# Point mutations in a minibinder against an acyl carrier protein

The target was an acyl carrier protein from Streptomycetaceae: MSTVDETQHTWSSDDPVIVRATAIVAQTLGRDAESLRPESVLADGPGADEEGLANVASLLEMELDIDGLYEDAGDWETVGDILDSVHDQTA

The starting design was an 85-residue minibinder: SRSEYLAELAERIAEEFGEGEMDEESLEALKEVLIEVYRELGASYEEFNRFAKRVLSRLGEKFPEAWDRLKGLYIYLFLYARANR

Structure prediction before any mutation:
Amino acid sequence: MSTVDETQHTWSSDDPVIVRATAIVAQTLGRDAESLRPESVLADGPGADEEGLANVASLLEMELDIDGLYEDAGDWETVGDILDSVHDQTA
Amino acid sequence: SRSEYLAELAERIAEEFGEGEMDEESLEALKEVLIEVYRELGASYEEFNRFAKRVLSRLGEKFPEAWDRLKGLYIYLFLYARANR
Repeated sequence: MSTVDETQHTWSSDDPVIVRATAIVAQTLGRDAESLRPESVLADGPGADEEGLANVASLLEMELDIDGLYEDAGDWETVGDILDSVHDQTA
Repeated sequence: SRSEYLAELAERIAEEFGEGEMDEESLEALKEVLIEVYRELGASYEEFNRFAKRVLSRLGEKFPEAWDRLKGLYIYLFLYARANR
């Protein structure tokens, strides 16, 4: 039975930045924000091709006034990966 | 340094476009200026994205009604730089 989270999430799901980032991801990809979870696989839903993830990265940078997401976007597999990137850039 | 030059240039562009209105004509002119900077400097992908974001974010603070269009412009420039690298 796998009960211990092996993720590297250091952010709280109640953090306003994380909540806002999740909403941006959902809106950009055409997903329901309330259905997204950190373990949600980006490729399992619509909009998460290379261009779509570039759109997510650019909108997150503008809305949250952060930098540095464009290199990370190539490695994103789950919603949690995006949120990790956002958290890392919001010092 | 290049980084300092781009930061100063970003502030000058944001200040110049910040003196008027952010109408469609201004947005088109802004796009042309930012693309020209990218092409002329041979800036890296990262350098250009940081530069463009700095300009557009500063203008978005001043013109909140244009924020959606400024975000759209950044998406365009993000993809433009990627396609040309």

The site ran from target E50 to E71. Its helical part mixed acidic residues (E50, E51, E61, E63) with small or polar ones (A54, N55, A57, S58) and the hydrophobic L59 and M62. A loop carrying D65, D67 and Y70 followed. The binder faced this surface with helices 3 and 4.

All structures and binding effects here were predicted by computation, and none was measured. Each mutant was compared with the parent sequence, meaning the best design up to that point.

## 1. K53N

The K53N mutant was predicted to bind more weakly than the parent sequence. On binder helix 3, K53 had rested against target E61 and D67 and formed a salt bridge with D67. Asparagine is shorter and neutral, so it probably could not replace that pairing. The mutant could not be placed reliably on the target, which left its own contacts unknown. K53 stayed.

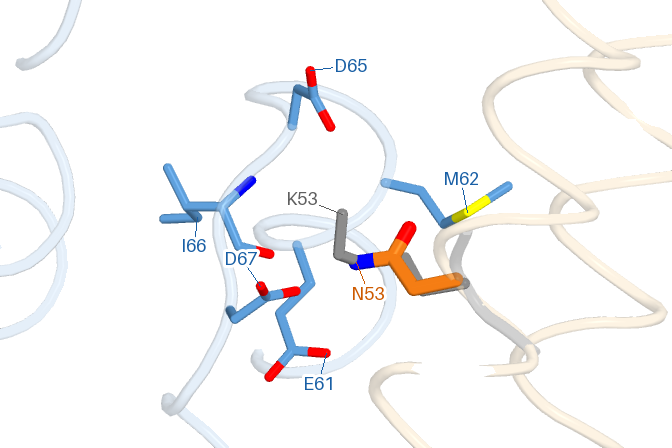
K53N laid onto the parent's pose near target E61, D65 and D67, with the old side chain gray, the new one orange and target residues blue. Only one of the repeated predictions is pictured each time, with dashes for its possible hydrogen bonds; the discussion ignores those that don't recur across predictions.

## 2. W67Y

Introducing W67Y into helix 4 lowered the binder's predicted affinity. The tryptophan had packed against target M62, whereas the tyrosine mutant had no dependable bound arrangement. The larger indole ring may have covered the methionine better, and W67 was kept.

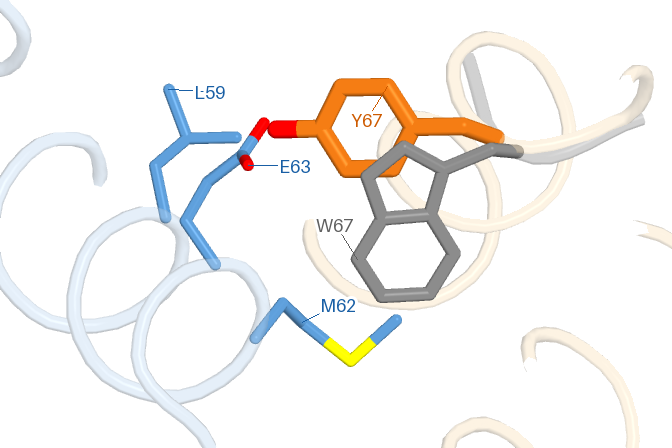
W67Y overlaid on the parent's pose, beside target L59, M62 and E63.

## 3. L56A

When the binder carried L56A, its computed affinity fell. This helix 3 leucine had only grazed target M62, yet with alanine the binder's placement became uncertain. So light a contact hardly explained the loss, though leucine may also have supported the binder's own helix packing. The mutation was dropped.

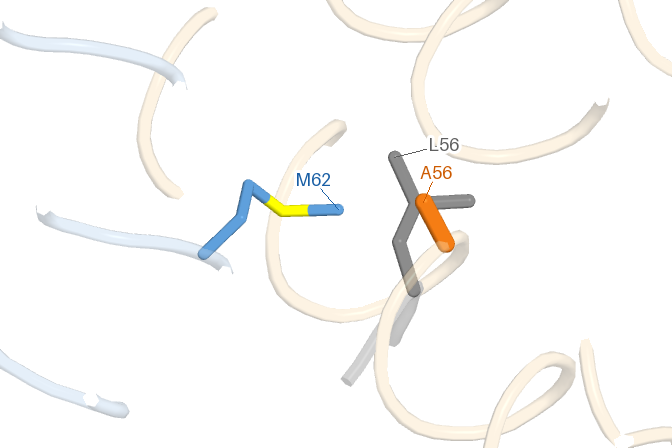
L56A next to target M62.

## 4. S57R

The modelled interaction of the S57R mutant was far stronger than that of the parent sequence. From helix 3, serine had barely reached target M62. Arginine lay against M62 and D65, hydrogen-bonded to the M62 backbone and formed a salt bridge with D65. Binder R50 also gained a salt bridge to target D67.

A long, positive side chain seemed well suited here, since its aliphatic stem could cover the methionine while its tip reached the acidic loop. This mutant became the parent sequence.

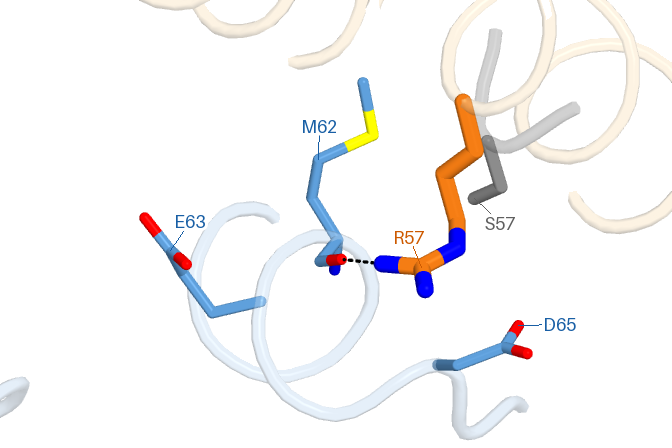
S57R with target M62, E63 and D65.

## 5. R50H

Putting R50H into helix 3 reduced the expected affinity. Histidine still touched target D67, but a hydrogen bond replaced the salt bridge. Elsewhere, binder R57 lost its packing against target M62, while binder R82 gained a hydrogen bond to the target Y70 backbone. Histidine is mostly uncharged at neutral pH, which plausibly made it a poorer partner for aspartate. R50 was retained.

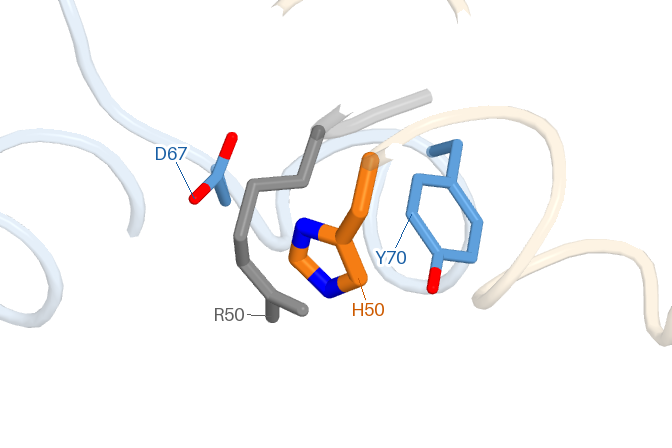
R50H near target D67 and Y70.

## 6. N49L

With N49L in the binder, predicted affinity rose. The asparagine on helix 3 had only brushed target E61, whereas leucine settled against target Y70. A salt bridge from binder R82 to target E50 also reappeared. Giving the tyrosine ring a nonpolar neighbor was a likely source of the gain, and N49L was carried forward.

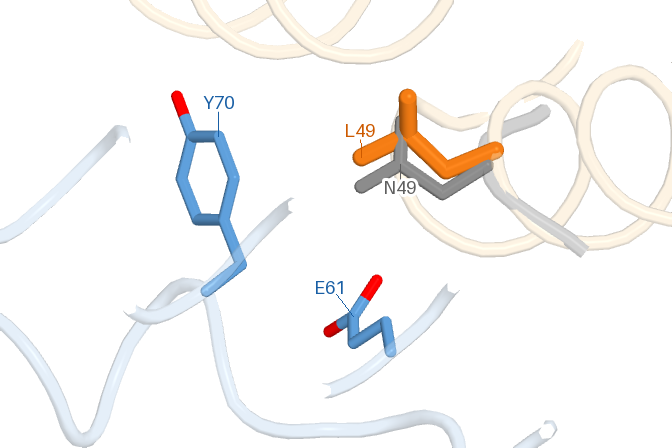
N49L with target E61 and Y70.

## 7. Y45D

The Y45D mutant bound more strongly than the parent sequence in the prediction. On helix 3, Y45 had contacted target Y70 and E71 and hydrogen-bonded to E71. Aspartate gave up E71 but stayed against Y70 and hydrogen-bonded to it. Binder E46 and A81 also came into contact with that tyrosine.

Adding an acid against an acidic target would usually be a risk. Here the new hydrogen bond and a closer fit around target Y70 may have outweighed any repulsion. Y45D joined the parent sequence.

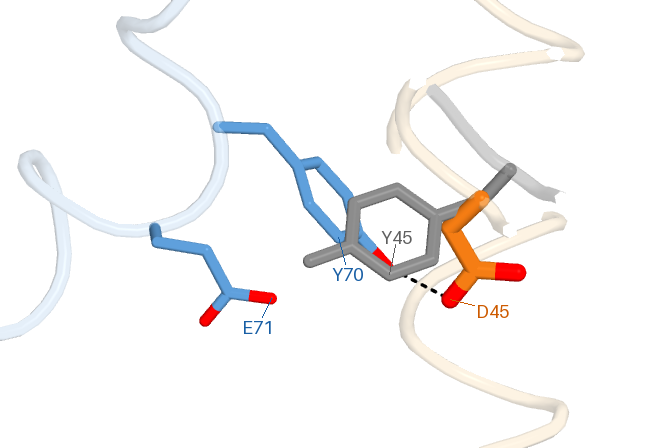
Y45D beside target Y70 and E71.

## 8. K71R

Introducing K71R into helix 4 left the computed affinity about the same. Both side chains lay along target L59, M62 and E63 and formed a salt bridge with E63, so either long cation appeared adequate. Binder R50 regained its salt bridge with target D67, and binder W67 touched target E63, without clear benefit. The parent sequence kept K71.

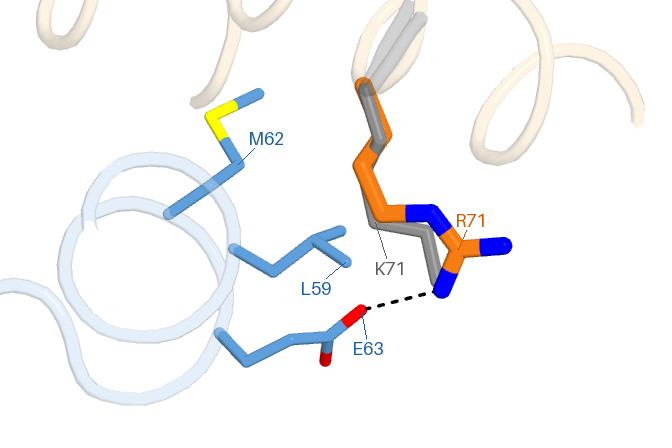
K71R with target L59, M62 and E63.

## 9. F78L

Once the binder carried F78L, its predicted affinity fell sharply. From helix 4, F78 had spanned target A54, A57, S58 and Y70. Leucine held on to S58 and Y70 but missed both alanines. Binder L79 also lost target E51, binder A81 lost target Y70, and binder R82 lost its backbone hydrogen bond to Y70.

Contacts gained between binder R50 and target D67, and between binder I75 and target S58, did not compensate. The small alanines probably left a space that a broad ring filled better than leucine. F78 stayed.

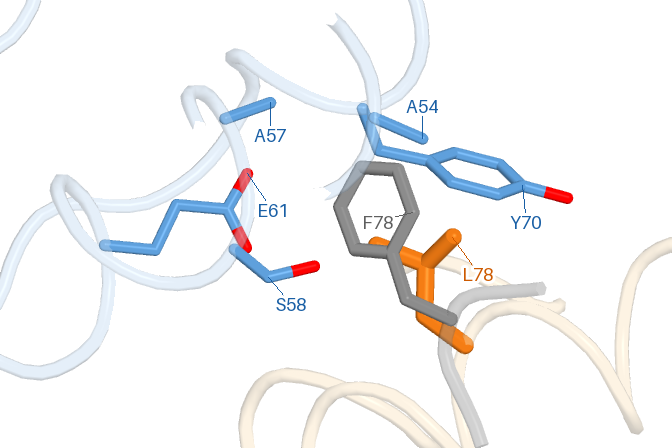
F78L among target A54, A57, S58 and Y70.

## 10. I75K

The I75K mutant roughly matched the parent sequence in modelled binding strength. Isoleucine on helix 4 had leaned on target L59, and lysine preserved that contact while also reaching N55. Its methylene chain presumably stood in for the hydrophobic side chain, but its charge formed no salt bridge. The mutation was not adopted.

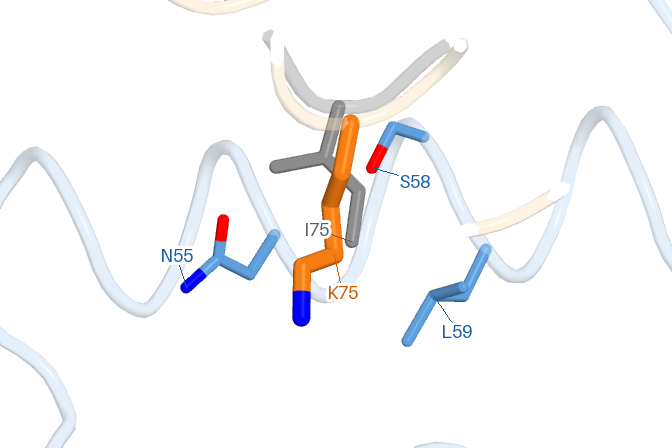
I75K near target N55, S58 and L59.

## 11. R82S

Placing R82S in helix 4 made little difference to predicted affinity. Arginine had formed a salt bridge with target E50, packed against Y70 and hydrogen-bonded to the Y70 backbone. Serine kept only the hydrogen bond from its own backbone to target Y70, while binder R50 picked up a salt bridge with target D67. Either the R82 side chain contributed little or that gain offset its loss. R82 remained.

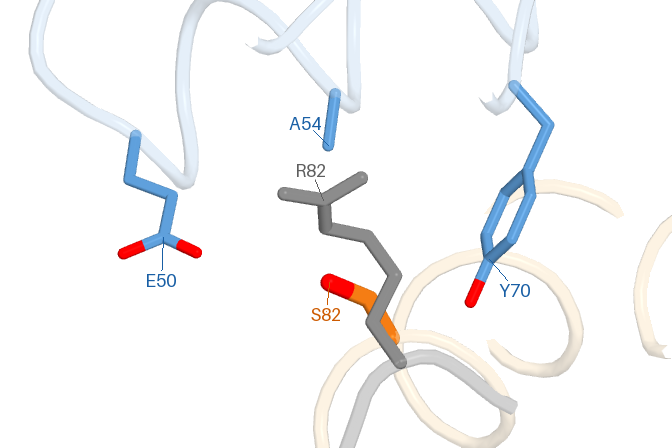
R82S with target E50, A54 and Y70.

## 12. D45M

With D45M on helix 3, the binder's expected affinity dropped. Methionine still touched target Y70 but lacked aspartate's hydrogen bond to it. Target Y70 also lost its contact with binder A81 and its hydrogen bond with the R82 backbone, and binder L79 left target E51. Of the three residues tried at binder position 45, only aspartate hydrogen-bonded to Y70, which may explain its advantage. D45 was kept.

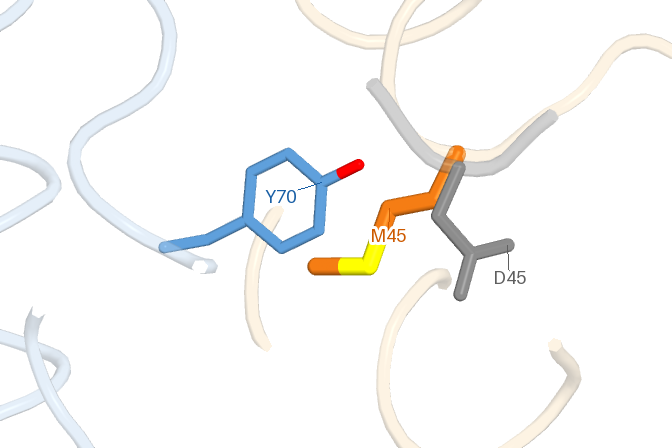
D45M beside target Y70.

## 13. W67N

The predicted interaction of the W67N mutant lost strength against the parent sequence. Where tryptophan had covered target M62, asparagine made no lasting contact, and nearby K71 on binder helix 4 came away from target L59. Together with W67Y, this suggested a need for a large hydrophobic surface at this position. W67 stayed.

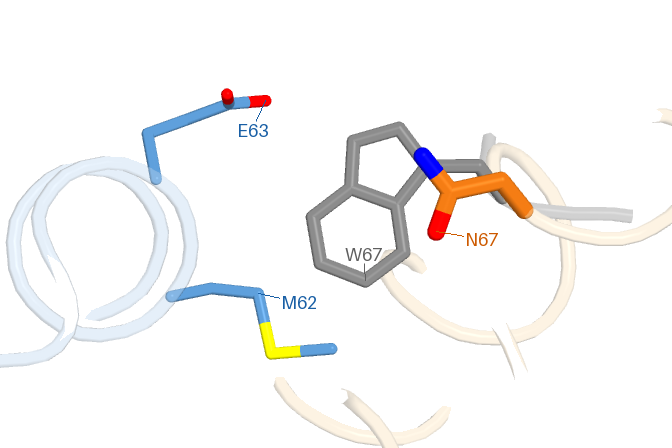
W67N near target M62 and E63.

## 14. M22I

Introducing M22I kept the computed affinity about where it was. This residue sat in a binder loop, and neither methionine nor isoleucine engaged the target consistently, which fitted the neutral result. The parent sequence was unchanged.

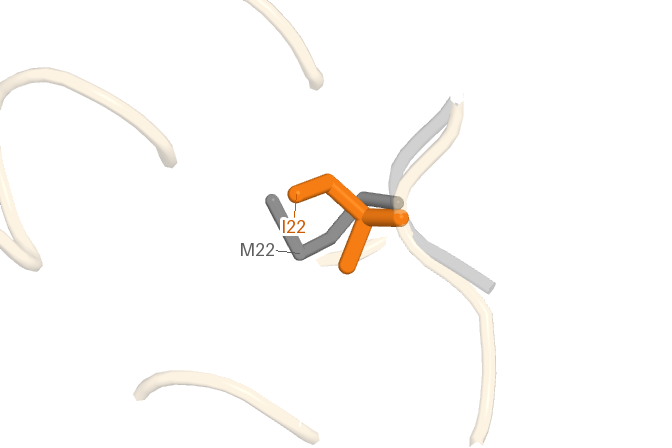
M22I, with no target residue close enough to be drawn.

## 15. R57Y

When the binder carried R57Y, its modelled affinity declined. From helix 3, tyrosine still packed against target M62 and D65, but the salt bridge to D65 and the hydrogen bond to the M62 backbone were gone. Binder K71 also lost its packing against target E63. Since both serine and tyrosine fared worse, arginine's advantage probably came from charge and hydrogen bonding as well as reach. R57 was retained.

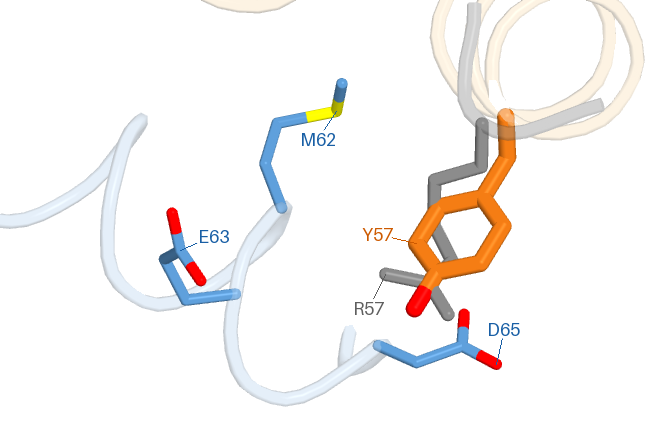
R57Y with target M62, E63 and D65.

## 16. I75T

The I75T mutant was predicted to bind about as well as the parent sequence. On helix 4, threonine traded the contact with target L59 for one with N55 and a hydrogen bond to S58. As with I75K, the position seemed to accept different chemistries, perhaps because it faced both polar and nonpolar neighbors. I75 stayed.

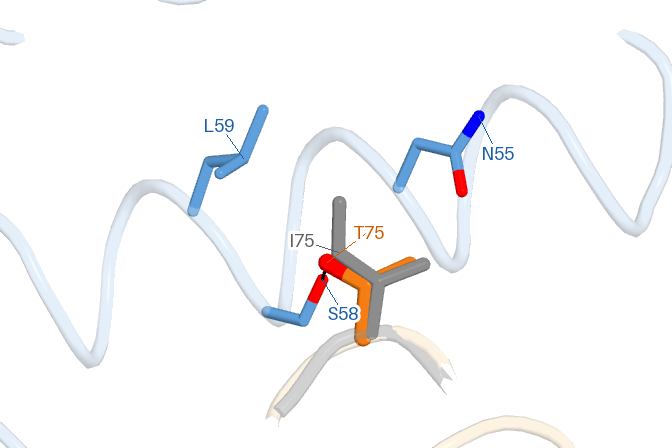
I75T near target N55, S58 and L59.

## The final design and what the predictions favored

The best design combined S57R, N49L and Y45D, and its sequence was: SRSEYLAELAERIAEEFGEGEMDEESLEALKEVLIEVYRELGASDEEFLRFAKRVLRRLGEKFPEAWDRLKGLYIYLFLYARANR

It was predicted to bind far better than the starting design, and its interface was modelled with confidence.

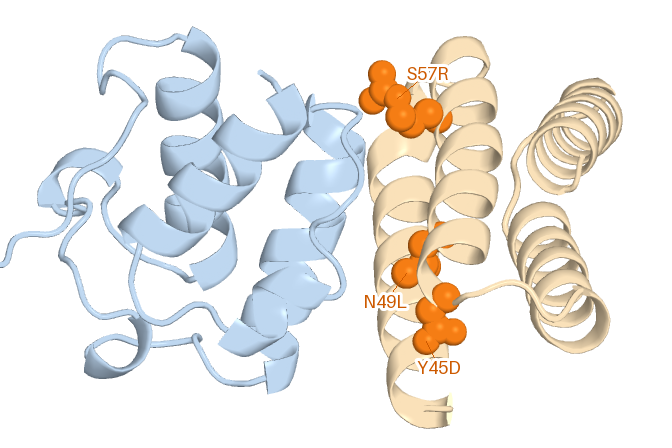
The final complex, with the target pale blue, the binder pale orange and the side chains changed by Y45D, N49L and S57R as orange spheres.

The predictions favored long, positive side chains at binder positions 50, 53 and 57, facing target D65 and D67. At binder position 71, either lysine or arginine served opposite target E63. They also favored two aromatic anchors, binder W67 on target M62 and binder F78 across target A54, A57, S58 and Y70. Around target Y70, they preferred a nonpolar leucine at binder position 49 and a short, hydrogen-bonding aspartate at 45.

Binder positions 22, 75 and 82 tolerated the substitutions tried. The changes the predictions argued against were removing the positive charges facing the acidic loop, giving up the hydrogen bond from binder D45, and shrinking binder L56, W67 or especially F78.